Mutating an antibody Fv against a DUF2513 protein

The target is a DUF2513 domain-containing protein from Paracoccus aminophilus.

Target sequence: MKLDMELVRDILLWIEENQVTPRAEIDDIPIAGKTDVEIGYHVALLCQAGFLDASLEEVTGTDGEDYLIYTVRTIWMTGHDLLDNLRSKSALDEAVALAASAGKGGLISVYKALQDSAVAAMIAYAAARIRGT

Starting Fv, with each chain numbered sequentially: VH: QVQLVESGAEVKKPGSSVKVSCKASGGTSSSNVLSWVRQAPGQGPEWMGGIHLRYKAAKYAPKFQGRVTITADDFAGTVYMELSSLRSEDTAMYYCAKRESPSTYRGIAVWGKGTTVTVSS VL: QSVLTQPPSVSAAPGQKVTISCSGSSSNKSIAYVSWYQQLPGTAPKLLIYDDDERPSGIPDRFSGSKSGTSATLGITGLQTGDEADYYCGTNEPSNFGAWVFGGGTKLTVL

Predicted complex (target, then binder):
Amino acid sequence: MKLDMELVRDILLWIEENQVTPRAEIDDIPIAGKTDVEIGYHVALLCQAGFLDASLEEVTGTDGEDYLIYTVRTIWMTGHDLLDNLRSKSALDEAVALAASAGKGGLISVYKALQDSAVAAMIAYAAARIRGT
Amino acid sequence: QVQLVESGAEVKKPGSSVKVSCKASGGTSSSNVLSWVRQAPGQGPEWMGGIHLRYKAAKYAPKFQGRVTITADDFAGTVYMELSSLRSEDTAMYYCAKRESPSTYRGIAVWGKGTTVTVSS
Amino acid sequence: QSVLTQPPSVSAAPGQKVTISCSGSSSNKSIAYVSWYQQLPGTAPKLLIYDDDERPSGIPDRFSGSKSGTSATLGITGLQTGDEADYYCGTNEPSNFGAWVFGGGTKLTVL
Repeated sequence: MKLDMELVRDILLWIEENQVTPRAEIDDIPIAGKTDVEIGYHVALLCQAGFLDASLEEVTGTDGEDYLIYTVRTIWMTGHDLLDNLRSKSALDEAVALAASAGKGGLISVYKALQDSAVAAMIAYAAARIRGT
Repeated sequence: QVQLVESGAEVKKPGSSVKVSCKASGGTSSSNVLSWVRQAPGQGPEWMGGIHLRYKAAKYAPKFQGRVTITADDFAGTVYMELSSLRSEDTAMYYCAKRESPSTYRGIAVWGKGTTVTVSS
Repeated sequence: QSVLTQPPSVSAAPGQKVTISCSGSSSNKSIAYVSWYQQLPGTAPKLLIYDDDERPSGIPDRFSGSKSGTSATLGITGLQTGDEADYYCGTNEPSNFGAWVFGGGTKLTVL
């Protein structure tokens, strides 16, 4: 299953918008146009990469398919940082392109590349302000 | 406001089986997990198992593993609990129950009215 | 497999305060997220407290919860005759199915 950075953003956005109290747990993340298998897989990637805190359990449904069910407790600080990086259209487009080229385990690599791009942009902006002042 | 209604009371003989239904009505979305909890006279509640309504996957308390089956029918909007090899100690009030939506708090906020299963020889 | 221990009964006069304890039998672990339920005669349990100390909408603030280590406490102030009921503590194991454990219950008598 391929890393889908739009789905990663949409999962994090949904959790941010729908966790109504600090202690509430989330057991269903409905994303339009995505299967439950895709959503569960990406929740697992986010947990493995240290962006989400969730309980994960493998189950076989009545359809005979294996599913990963989840109970999300919180987005870690690194997960909020990832989401903030993905809010802009240009950063999301970069993340999508990086995911297409990154291969297995690419979520952490995409995150680090987005951080490096953000730092470079901040340095370039600061340099431009000094020159243009 | 979700309401849960179990099927009617039943009287059963030892060694038989009972199948209780639970139907949700009058509410908006709620937790994807529905639990079955029983309560024998003069005793505390006892969790029997639960089902994840999206995947129709069930988990059972060890005490009931092998005797209880929880299933769901999306078309009927109904969850079933079947308990086999009934004994007199299975005489109890049986509840279906849920956490409150949209987020899951660690508390069972929605209880059915309960249904009595009586096992007598 | 945790066991939750409650006193079998407590009593107090109208207007008084009462507390009901709930103790886990697990060794060094605290009780994870305690809930409290009131059961009036002939009715289903009603959630009073969730997540140790939070009240659902419609529960008056004279009901309170607290937790310390392996012990939890339900407090009821300004006792009314209508508070005479059975009270249960509950906790859930870490599980996506809400595997619940309940105490044996405490009968509150308002004298």

All structures and binding effects here are a model's predictions, and none has been measured.

VL D53 forms a salt bridge with target R23. What does VL D53Y do?

Prediction: The variant ranks about level with the starting design, which remains the baseline. Tyrosine only grazes R23, but VL D52 picks up a salt bridge to it, perhaps making up for the loss.

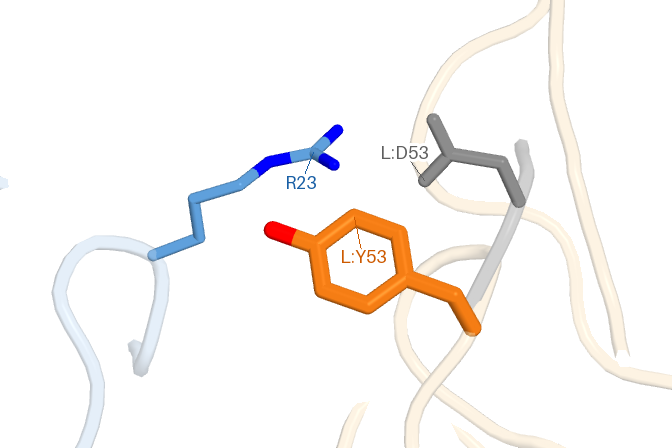
VL D53Y beside target R23, with the old side chain gray, the new one orange and target residues blue. Only one of the repeated predictions is pictured each time, with dashes for its possible hydrogen bonds; a bond that most other predictions lack is treated as absent in the text.

In CDR-H2, VH R54 forms salt bridges with target D28 and D36, while VH T104 in CDR-H3 brushes target E25. How does VH R54K+T104G compare?

Prediction: It ranks higher and becomes the baseline. Lysine keeps both salt bridges, and G104 makes a backbone-to-backbone hydrogen bond with E25. Glycine may let the loop settle closer, though either mutation could be responsible.

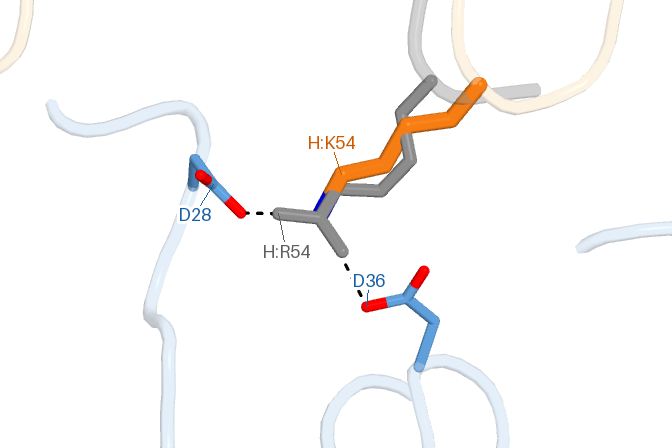
VH R54K with target D28 and D36.

VH N32 lightly touches target D27 and D28, and VH S103 hydrogen-bonds to the backbone of target N18. What follows from VH N32S+S103I?

Prediction: Binding is far more likely, by the model, and both mutations join the baseline. S32 only skims D27, while I103 packs against target W14 and N18, and VH S31 and P102 gain packing on D28. Hydrophobic contact may be worth more than the hydrogen bond it replaces, but the two mutations are not tested separately.

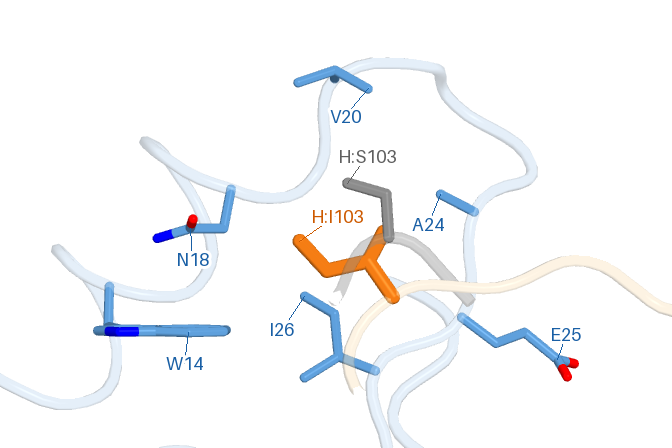
VH S103I among target W14, N18 and nearby residues.

VH Y55 lies against target V59, Y67 and I69, and VH A57 also meets V59. Where does VH Y55I+A57V rank?

Prediction: Far lower, so the baseline stands. The new side chains reach the same partners, but contacts slip elsewhere, including VH S31 with target D28. Two beta-branched residues may fit this hydrophobic patch less well than a flat ring and a methyl group.

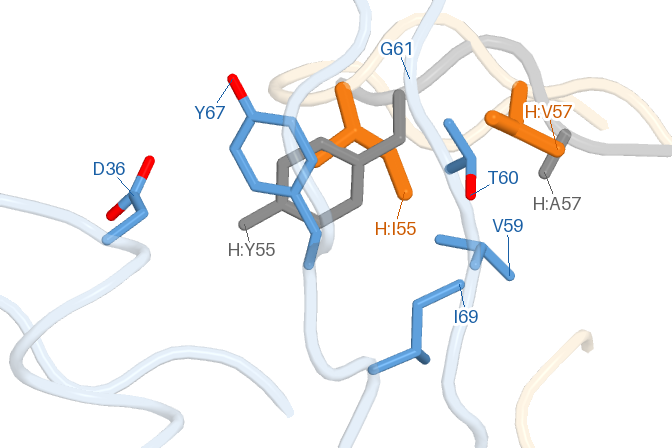
VH Y55I+A57V facing target V59, Y67 and I69.

VH S32 barely reaches target D27, and VH K59 forms a salt bridge with target E57. What about VH S32N+K59G?

Prediction: The pair ranks much lower and is dropped. N32 stays marginal, and G59 has no lasting contact. Losing the charge pair could contribute, as could loosening the backbone with glycine or restoring asparagine.

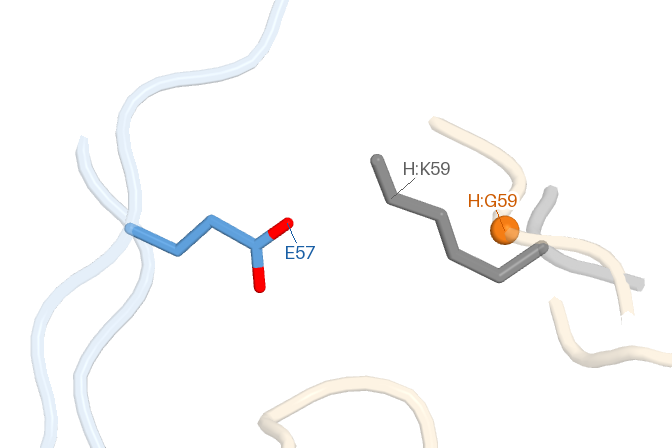
VH K59G near target E57.

In CDR-L3, VL N96 packs against target S55 and I69 and hydrogen-bonds to target T71. What is the effect of VL N96P?

Prediction: The model finds binding more likely, and this is the new baseline. Proline gives up the hydrogen bonds but rests on target S55, E57, I69 and Y70, while the VL P94 backbone bonds to S55. The rigid ring probably shapes the loop to fit these strands. Elsewhere, VH Y55 gains a hydrogen bond to target D36, and VH K54 loses its bridge to target D28.

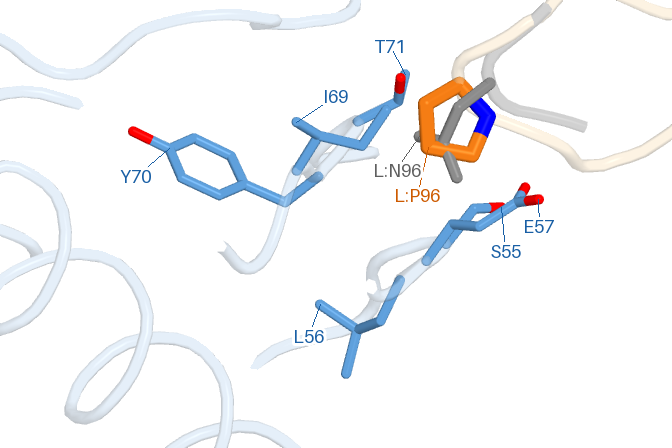
VL N96P against target S55, E57, I69 and Y70.

VL E54 just reaches target R23, and VL N92 has no steady target contact. How does VL E54K+N92S fare?

Prediction: It ranks lower, leaving the baseline in place. Neither new residue holds a contact, and R23 loses its interactions with VL Y33 and VH R106. Reversing a charge near that arginine may unsettle it.

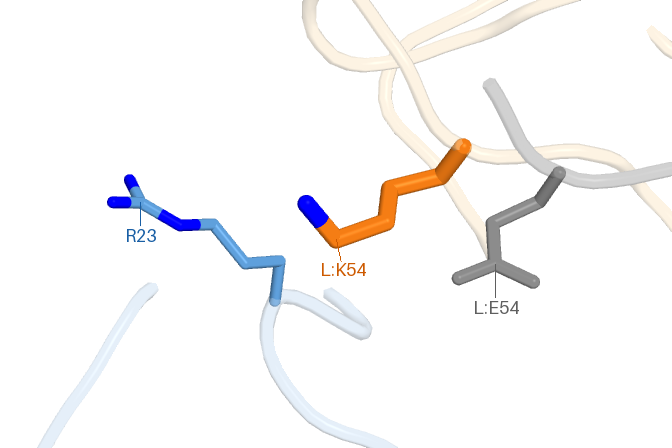
VL E54K near target R23.

VH R106 forms a salt bridge with target E25 and hydrogen-bonds to the backbone of target R23. What happens with VH R106A?

Prediction: The rank hardly moves, and the baseline keeps arginine. Alanine still packs on E25, and VH I103 and Y105 find new packing on target I26 and T21, respectively. The bridge seems dispensable, perhaps because VH R99 also pairs with E25.

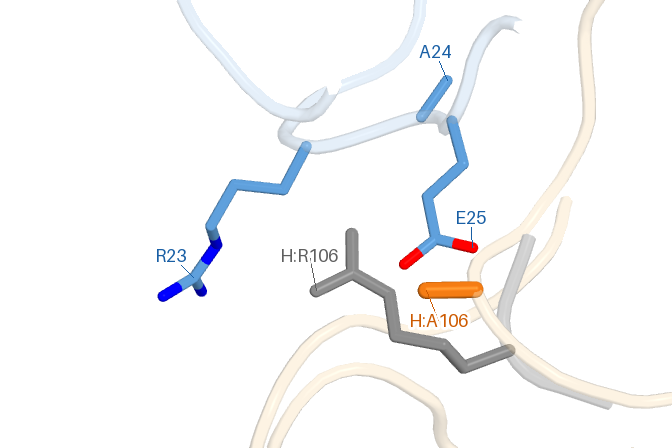
VH R106A with target R23, A24 and E25.

VH S31 packs against target D28, and VH S101 hydrogen-bonds to target D27. What does VH S31T+S101D bring?

Prediction: By the model, this variant is less likely to bind, and it is set aside. Threonine keeps the packing, but D101 loses contact. A carboxylate replacing a hydrogen-bond donor beside D27 is the likelier cause, although it is not isolated.

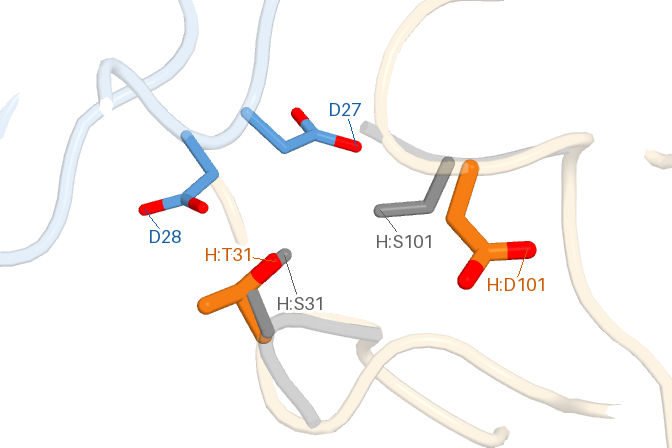
VH S31T+S101D beside target D27 and D28.

VL E54 still sits at the edge of target R23. What does VL E54K do alone?

Prediction: It ranks lower, so glutamate stays. Lysine now lies against R23, putting two positive charges together, and VL Y33 again loses its packing there. This mutation is enough to hurt without VL N92S, plausibly through repulsion.

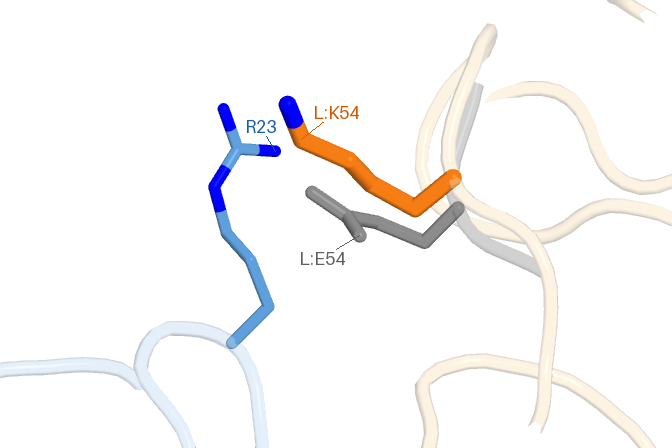
VL E54K beside target R23, with the old binder overlaid on the new pose.

VH K54 forms a salt bridge with target D36, and VL P96 rests on target S55, E57, I69 and Y70. How does VH K54L+VL P96K compare?

Prediction: It falls below the baseline and is not kept. Leucine touches D36 without pairing with its charge, and VH Y55 loses its contacts with D36 and target V59. K96 hydrogen-bonds to the backbones of target D27, E57 and Y70, which apparently cannot offset the lost bridge, the lost proline, or both.

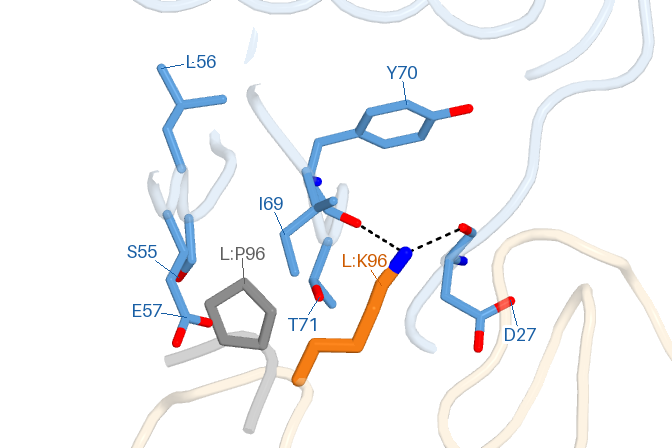
VL P96K among target D27, E57, I69 and Y70.

VH P102 packs on target D28 and shares a backbone hydrogen bond with target D27, while VL E54 grazes target R23. Where does VH P102F+VL E54S land?

Prediction: Far below the baseline, which is retained. F102 keeps proline's contacts and adds target W14, and S54 still grazes R23. However, VH S101 loses its bond to D27 and VH R99 its packing on target E25, suggesting a disturbed CDR-H3, though the VL mutation may contribute.

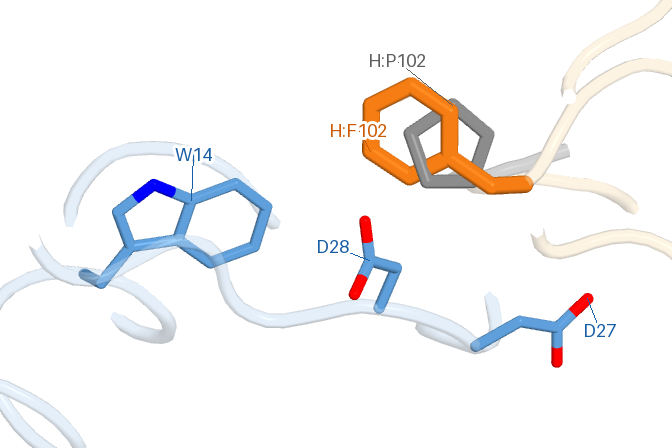
VH P102F with target W14, D27 and D28.

VH G104 bonds backbone to backbone with target E25, and VH Y105 packs against target R23 and A24. What comes of VH G104H+Y105T?

Prediction: The variant ranks lower and is discarded. Histidine keeps the bond and packs on E25, but threonine loses contact and VH R99 parts from E25. Crowding at 104 or removal of the ring at 105 could each explain the drop.

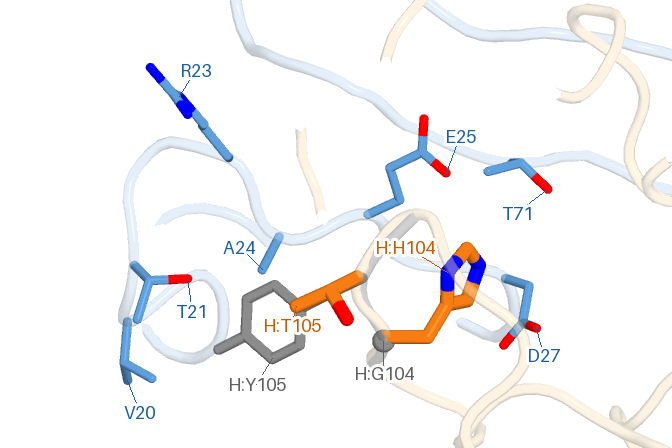
VH G104H+Y105T along target R23, A24 and E25.

VL F97 packs against target E57, V59 and I69. What does VL F97L change?

Prediction: The two rank about equally, and phenylalanine stays. Leucine covers E57 and I69, so a smaller hydrophobic group seems sufficient. The VH K59 bridge to E57 also disappears, suggesting that it alone does not explain the earlier VH S32N+K59G result.

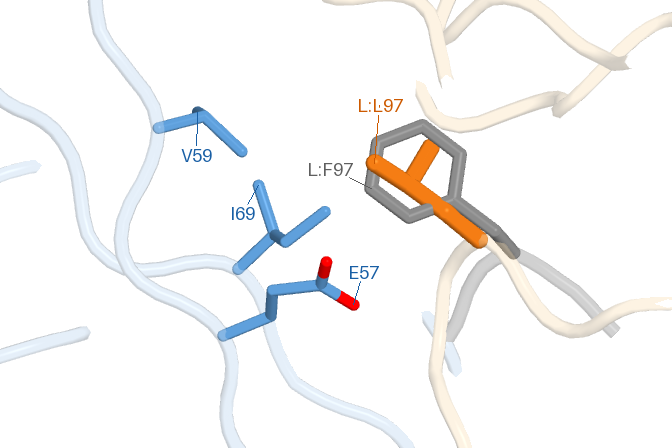
VL F97L against target E57, V59 and I69.

VH P102 meets target D27 through its backbone and packs on target D28. What is the result of VH P102N?

Prediction: The model makes binding much less likely, and proline is kept. Asparagine preserves both contacts, yet VH S101 and R99 suffer the same losses as with phenylalanine. Proline probably matters because it holds its neighbors in position.

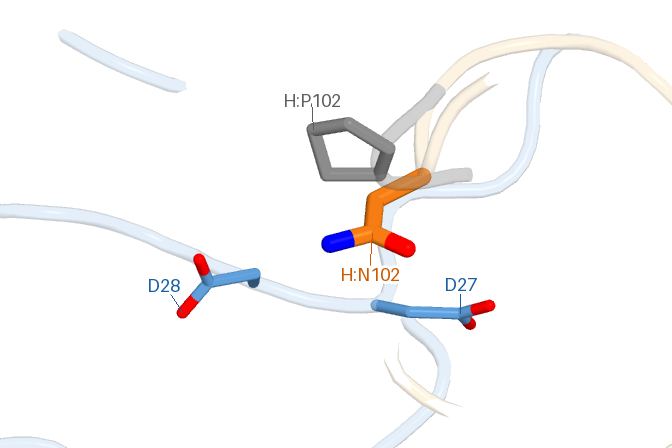
VH P102N beside target D27 and D28.

The best design carries VH N32S+R54K+S103I+T104G and VL N96P. It ranks far higher than the start, with a confidently predicted interface.

Its sequence: VH: QVQLVESGAEVKKPGSSVKVSCKASGGTSSSSVLSWVRQAPGQGPEWMGGIHLKYKAAKYAPKFQGRVTITADDFAGTVYMELSSLRSEDTAMYYCAKRESPIGYRGIAVWGKGTTVTVSS VL: QSVLTQPPSVSAAPGQKVTISCSGSSSNKSIAYVSWYQQLPGTAPKLLIYDDDERPSGIPDRFSGSKSGTSATLGITGLQTGDEADYYCGTNEPSPFGAWVFGGGTKLTVL

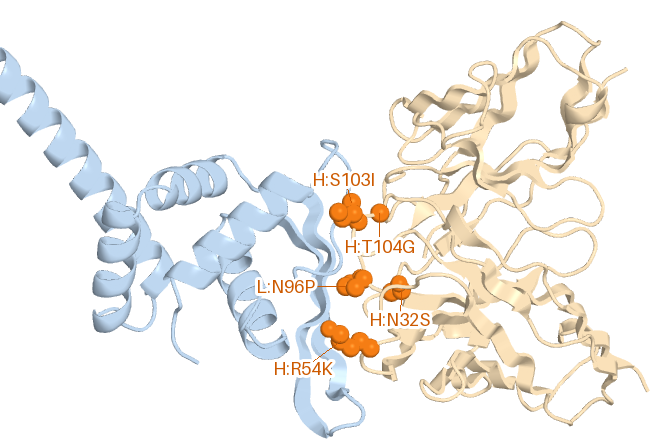
The final complex, with the target pale blue, the binder pale orange and mutated side chains as orange spheres.

Along the target's R23 to D28 loop, the predictions favor a precisely shaped CDR-H3, most clearly with proline at VH 102. Evidence from paired mutations also supports a hydrogen-bond donor at VH 101, a hydrophobic side chain at 103 near target N18, glycine at 104, tyrosine at 105 and serine at VH 32.

On the target's strands around V59 and I69, they favor proline at VL 96 and phenylalanine or leucine at VL 97, and probably tyrosine at VH 55 with alanine at 57. Lysine at VH 54 and arginine at VH 99 complement target D36 and E25, whereas the salt bridges from VL D53 and VH R106 each appear replaceable.

The model disfavors replacing VH P102, putting lysine at VL 54 beside target R23 and, less certainly, placing an acid at VH 101 beside target D27.